# Designing a minibinder against a Cequinquevirus phage protein

A helical glutamate stands out at this site: it carries a negative charge, yet has an alanine, a tyrosine and an isoleucine for neighbors. It belongs to our target, a phage protein from Cequinquevirus, or possibly one domain of it. We begin with a 70-residue minibinder.

Target sequence: MMNYKRMWLSLKKIIDEEKDVLSEDLKKASTSLLVDQLEAQYDEADYIAGEMKALEVREILLQEKEKCEAKNESH

Starting binder: MRRRRRRRRGGYSPAQREAIVARFERILERLLRRGQPEVAVLLIPLLAEIDPETARRYARRARRLEERAA

The two are predicted to dock like this:
Amino acid sequence: MMNYKRMWLSLKKIIDEEKDVLSEDLKKASTSLLVDQLEAQYDEADYIAGEMKALEVREILLQEKEKCEAKNESH
Amino acid sequence: MRRRRRRRRGGYSPAQREAIVARFERILERLLRRGQPEVAVLLIPLLAEIDPETARRYARRARRLEERAA
């Protein structure tokens, strides 16, 4: 059984690497059709990365809230 | 500006959608060939929002690989 955190980080790395590849491909693109297709692929990868980042931030904030509540309940 | 992301996902042309699906397929093929179906299953629901039929094919394949690895 694989740790969920490791799976999440693996996917995040894959998405970020795809954005880098797409950025390089855009520099080399020679037709407006290819540029249009590559921009759409980049936009989708960026959307996924943004959703993943938002969930990571939300999880951090929830963990900080739980730490504060646990301290208050130590009595 | 990120507030317009949802409209962008609904506004892809057929050619743009095909290109996106092809890129998803490339990533999923790589993951499954390397024996990482558990990572692929995180990506598959995102593909399903764009091409549910293709996503179902990859979901079945990933599930079979997970069963063999268990």

Nothing here comes from an assay; all structures and effects on binding are computed.

The glutamate is the target's Glu44. In the starting model, the binder's Arg9 and Tyr12, in the opening loop, meet it with polar groups, while Ile20, Phe24 and Ile50 pack against it. The binder's first helix also reaches the target's Glu18 and Asp36, and its second covers Met7, Leu11 and Ile48. All replacements are in the binder, and each candidate is compared with the parent sequence, the best design up to that point.

## R2K/I20F/R30N

The R2K/I20F/R30N candidate is predicted to perform far worse than the parent sequence. It cannot be docked reliably, so its contacts are unknown. In the parent, binder Ile20 nestles against the target's Ala40, Gln41 and Glu44, whereas Arg2 and Arg30 contribute little contact. A phenyl ring may be too bulky there, though the replacements are not tested separately.

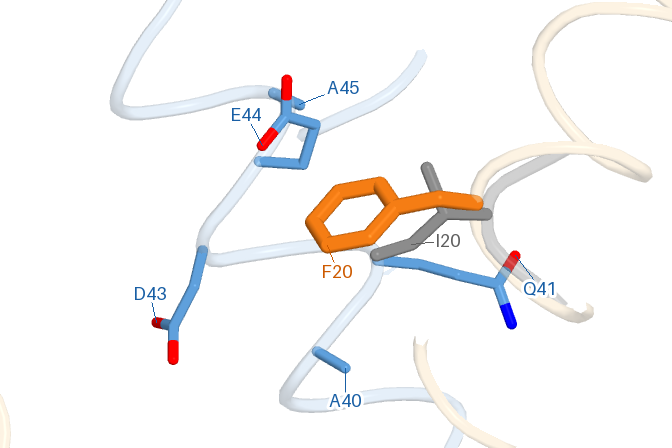
I20F overlaid on the parent pose near target Ala40, Gln41 and Glu44, with the old side chain gray, the new one orange and target residues blue. In every panel, a dashed line is a polar contact in that particular model; the text counts only contacts that most of the models share.

## Y12P/Q16R/I20L

Computationally, the binder carrying Y12P/Q16R/I20L binds much less favorably than the parent. Again no trustworthy pose emerges. Proline lacks the hydroxyl of binder Tyr12, which hydrogen-bonds to target Glu44, and the other replacements alter the residues against target Asp36 and Ala40. Any of them could be responsible.

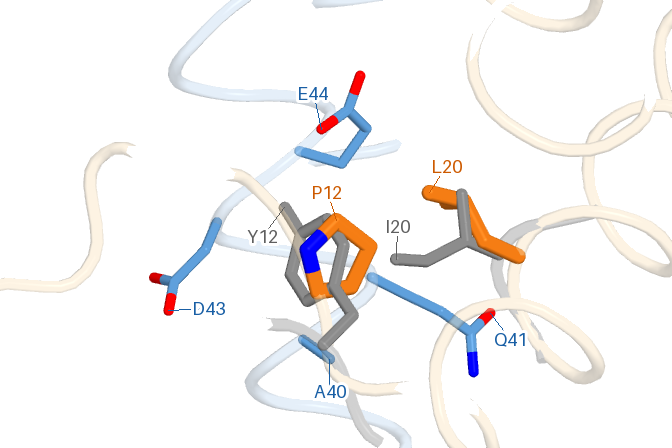
I20L and Y12P overlaid on the parent pose, beside target Ala40, Gln41, Asp43 and Glu44.

## R8G

R8G leaves predicted binding about as strong as before. Neither arginine nor glycine at this loop position holds on to the target, which probably explains the tolerance. Binder Ile27 slips off target Ile14 without evident cost. The parent stays.

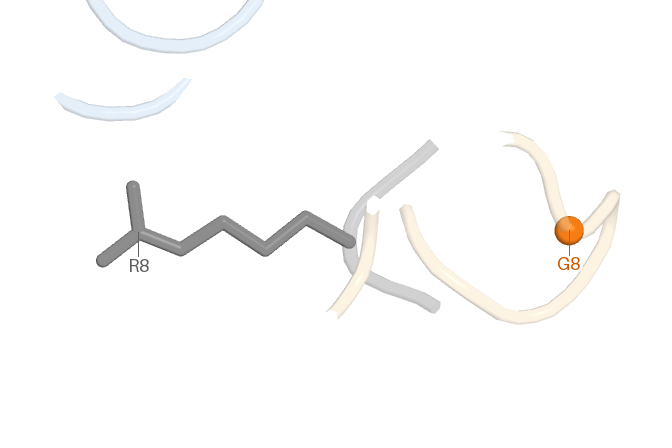
R8G with the parent overlaid on the new pose, and no target residue near enough to draw.

## Y12V

With Y12V, predicted binding drops sharply. The model finds no dependable placement for the binder. Its Tyr12 lies against target Ala40 and Glu44 and hydrogen-bonds to the latter, while valine is short and has no polar group. This lone replacement suggests that the ring, the hydroxyl or both help anchor the complex.

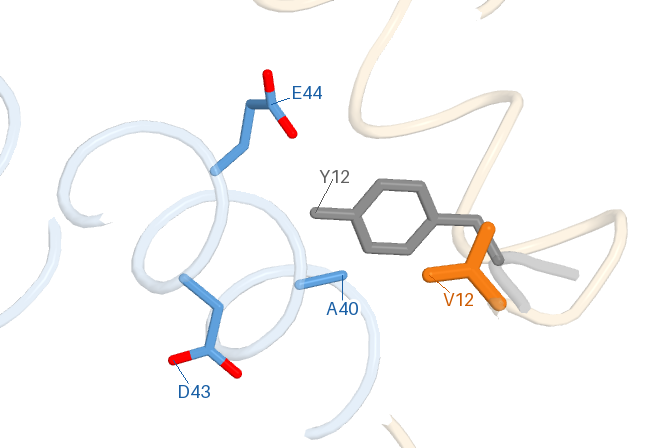
Y12V beside target Ala40, Asp43 and Glu44.

## R34S/E38D/E66I

For R34S/E38D/E66I, the model reports improved binding. Binder positions 34 and 66 make no lasting target contact before or after. The shorter Asp38 keeps target Met7 but gives up Met2, and binder Val39 also leaves Met7. These contacts do not explain the gain, and no single replacement can take credit. All three carry forward into the new parent.

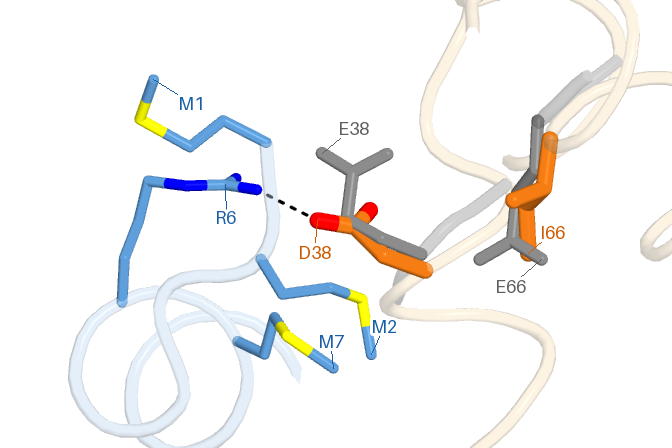
E38D and E66I with target Met1, Met2, Arg6 and Met7.

## R9I/Q16G/V39K

R9I/Q16G/V39K is predicted to be strongly destabilizing for binding. Its pose is too uncertain to read. The replacements remove the side chains behind binder Arg9's salt bridge to target Glu44 and Gln16's hydrogen bond to target Asp36. They also put a charge where Val39 meets the target's Ser10 and nonpolar Leu11. Each is a plausible cost.

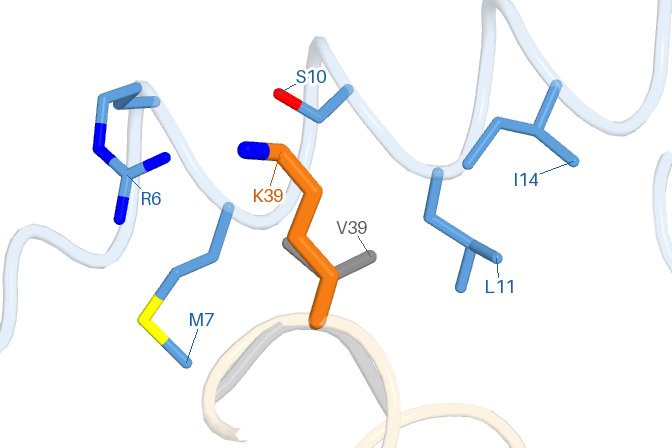
V39K overlaid on the parent pose, near target Met7, Ser10, Leu11 and Ile14.

## I20T/Q36K/D38L

The I20T/Q36K/D38L candidate performs far below the parent in the prediction. No convincing complex results. Binder Gln36 has no regular target contact to lose, and Asp38 rests on target Met7. Threonine at binder position 20 would offer less nonpolar surface to target Ala40, Gln41 and Glu44, a possible but unproven cause.

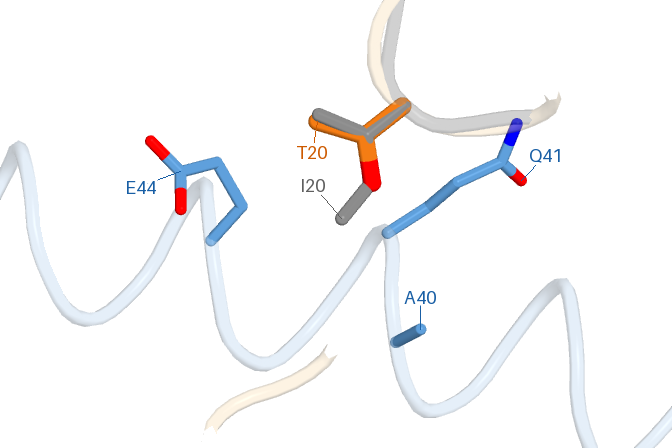
I20T overlaid on the parent pose, facing target Ala40, Gln41 and Glu44.

## R7K/I27L/D38E

Computed binding with R7K/I27L/D38E is much less favorable than the parent's. Binder position 7 loses only glancing contacts. Leu27 keeps target Glu18 but misses Ile14, while Glu38 regains target Met2. Elsewhere, binder Tyr12 loses its hydrogen bond to the Glu44 backbone, and Val39 and Leu42 shift their packing. Chemically mild replacements thus appear able to unsettle distant parts of the interface.

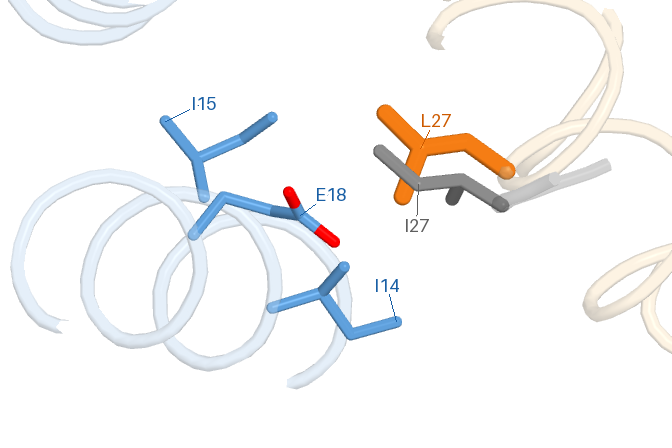
I27L beside target Ile14, Ile15 and Glu18.

## Q16L

Q16L makes for a weaker predicted binder. Leucine still packs against target Asp36 and Ala40 and adds Gln37, but it cannot reproduce glutamine's hydrogen bond to Asp36. Binder Tyr12 also loses its bond to the target's Glu44 backbone. Extra packing apparently does not repay the lost polar interactions.

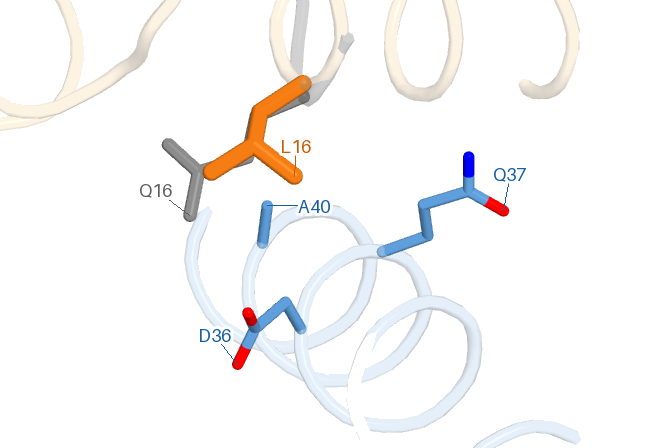
Q16L with target Asp36, Gln37 and Ala40.

## R23H/L31S/D38L

With R23H/L31S/D38L, modelled binding goes down. Binder His23 trades arginine's salt bridge with target Glu18 for a hydrogen bond and no longer reaches Leu22. Ser31 only grazes target Ile14, which leucine covers. Binder Leu38 adds target Met2 and Arg30 picks up a salt bridge to Glu18, but these gains seem insufficient to offset the shorter side chains.

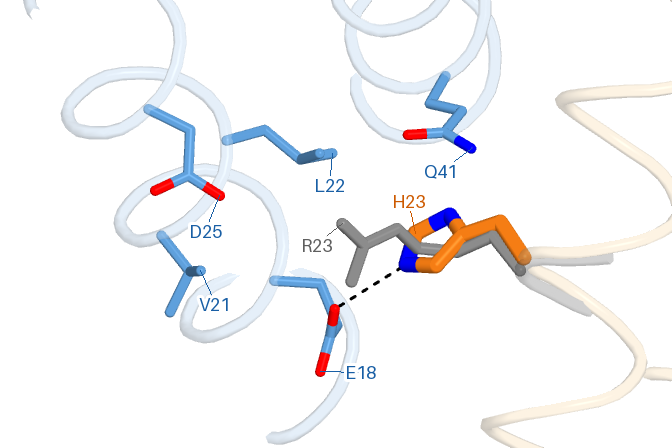
R23H among target Glu18, Val21, Leu22, Asp25 and Gln41.

## Q16V

For Q16V, the model reports severely impaired binding. Like leucine, valine forfeits the hydrogen bond to target Asp36, and binder Tyr12's bond to the Glu44 backbone goes too. Valine touches target Asp36 and Gln37 but loses Ala40, while binder Ala19 leaves target Gln41. Its shorter reach and poorer fit in helices may explain the larger penalty.

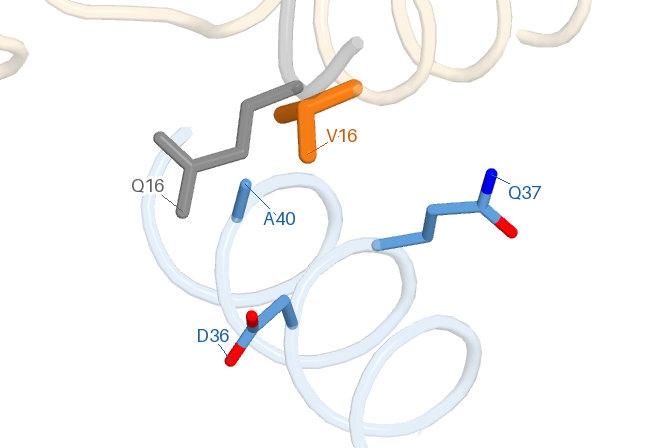
Q16V with target Asp36, Gln37 and Ala40.

## L31M

L31M is predicted to stabilize binding. Both side chains lie against target Ile14, but methionine is longer and more flexible and may settle better on this nonpolar surface. Along the same binder helix, Arg23 gains packing with target Glu18 and a hydrogen bond to Gln41, so part of the benefit may be indirect. Met31 joins the parent sequence.

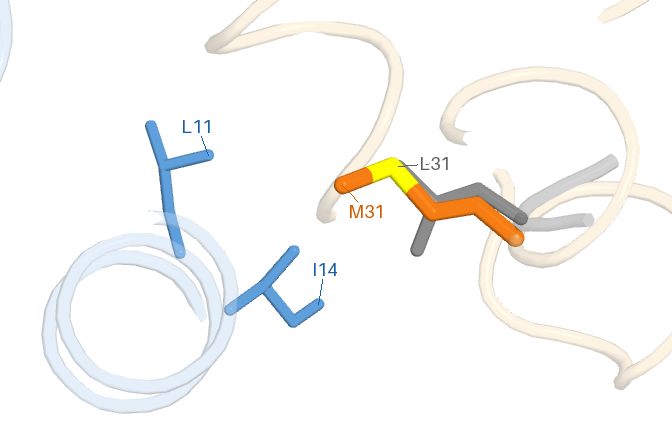
L31M beside target Leu11 and Ile14.

## R4K/I27K/V39I

Against the target, R4K/I27K/V39I is expected to perform far worse than the parent. Binder position 4 stays out of contact, and Lys27 turns packing against target Glu18 into a salt bridge. However, Ile39 loses valine's hold on target Ser10 and Leu11 and merely brushes Ile14, while binder Arg23 loses its hydrogen bond to Gln41. A new charge pair evidently does not guarantee a better interface.

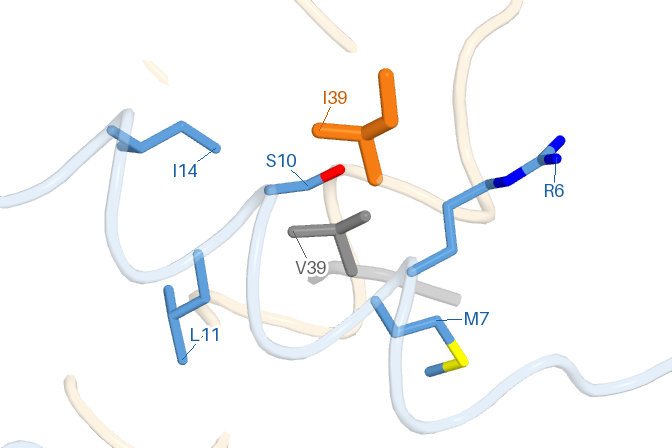
V39I near target Met7, Ser10, Leu11 and Ile14.

## R4Q/F24E/D38S

Computationally, the binder carrying R4Q/F24E/D38S compares very poorly with the parent. Binder Phe24 covers target Glu44 and Ile48; glutamate abandons that packing and brings a negative charge close to Glu44. Repulsion is a likely cause, though not an isolated one, since Gln4 remains unengaged and Ser38 adds target Met2. Binder Leu43 also loses target Leu11, and Arg23 its bond to Gln41.

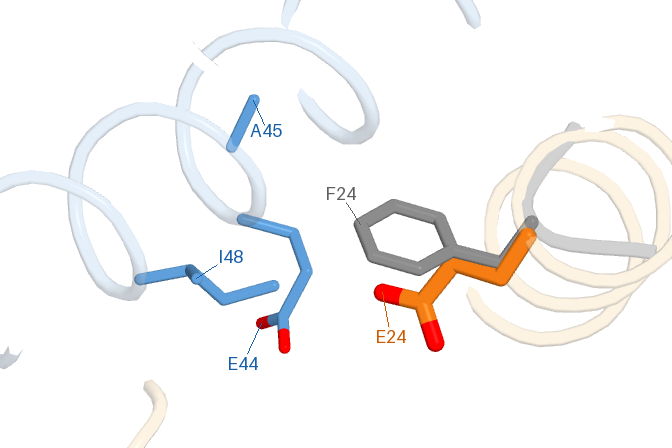
F24E facing target Glu44, Ala45 and Ile48.

## L42Y/L46I/I66L

L42Y/L46I/I66L leaves a much weaker predicted binder. Binder Tyr42 retains target Met7 and Leu11, Ile46 retains target Ile48, and position 66 loses only a faint touch on target Met2. The contacts leave so large a decline unexplained.

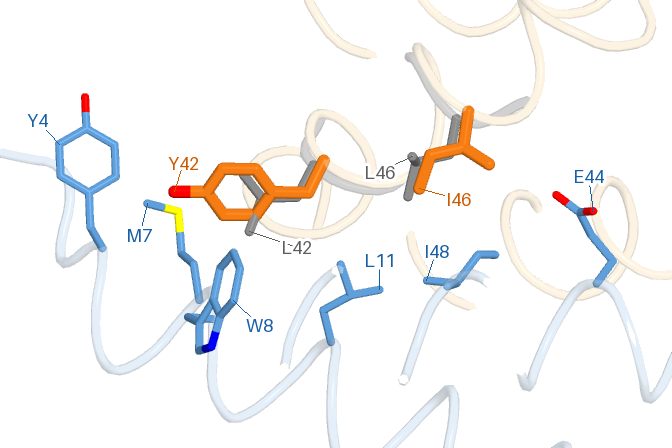
L42Y and L46I with target Tyr4, Met7, Trp8, Leu11, Glu44 and Ile48.

## L46Y

With L46Y, predicted binding goes up. Leucine at this position in the binder's second helix reaches only target Ile48, whereas tyrosine extends across Tyr47, Ile48 and Glu51. An aromatic ring with a polar tip plausibly suits this mixed surface, outweighing binder Leu42's lost contact with target Leu11. The replacement is kept.

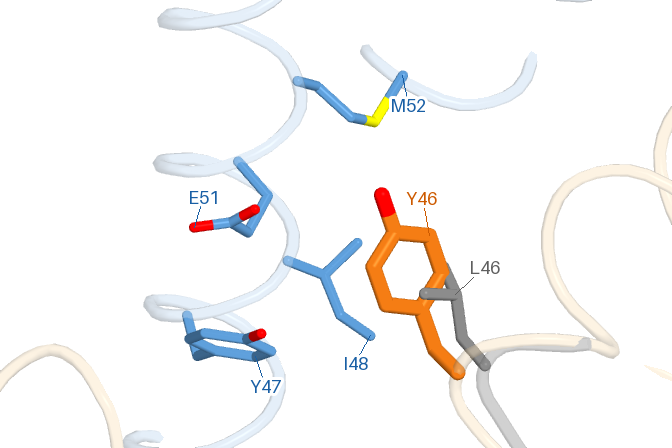
L46Y with target Tyr47, Ile48, Glu51 and Met52.

## The resulting design

The best design combines L31M/R34S/E38D/L46Y/E66I. It is predicted to bind far better than the starting binder, and its interface is modelled with confidence.

Final sequence: MRRRRRRRRGGYSPAQREAIVARFERILERMLRSGQPDVAVLLIPYLAEIDPETARRYARRARRLIERAA

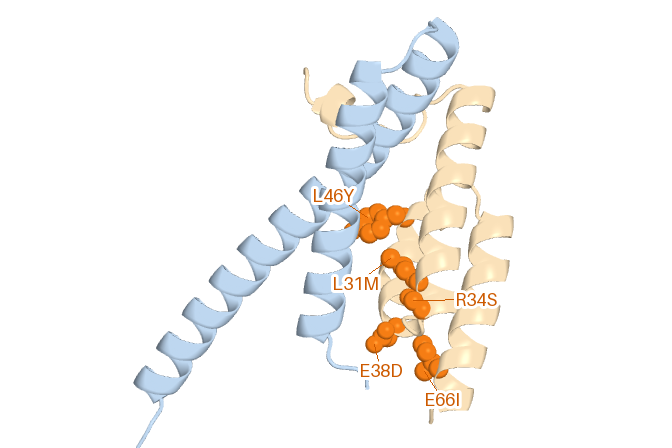
The whole final complex, with the target pale blue, the binder pale orange and side chains differing from the start as orange spheres.

## What the target asks of a binder

Around the target's Asp36, Ala40 and Glu44, the predictions favor side chains that both pack and hydrogen-bond: tyrosine at binder position 12 and glutamine at 16. They also favor flexible, nonpolar methionine at 31 against target Ile14, and a broad tyrosine at 46 across target Tyr47, Ile48 and Glu51. Single replacements support all of these.

Other preferences rest on combined replacements and are less certain. The best model keeps binder Ile20 and Phe24 packed around target Glu44, Arg23 paired with target Glu18 and Asp25, and Val39, Leu42 and Leu43 on the patch formed by target Met7, Trp8, Ser10 and Leu11.

The predictions argue against valine at binder position 12 and aliphatic side chains at 16. More tentatively, they discourage an acid at 24 beside target Glu44, changes of size or shape at 20 and 39, and shorter polar residues at 23 and 31.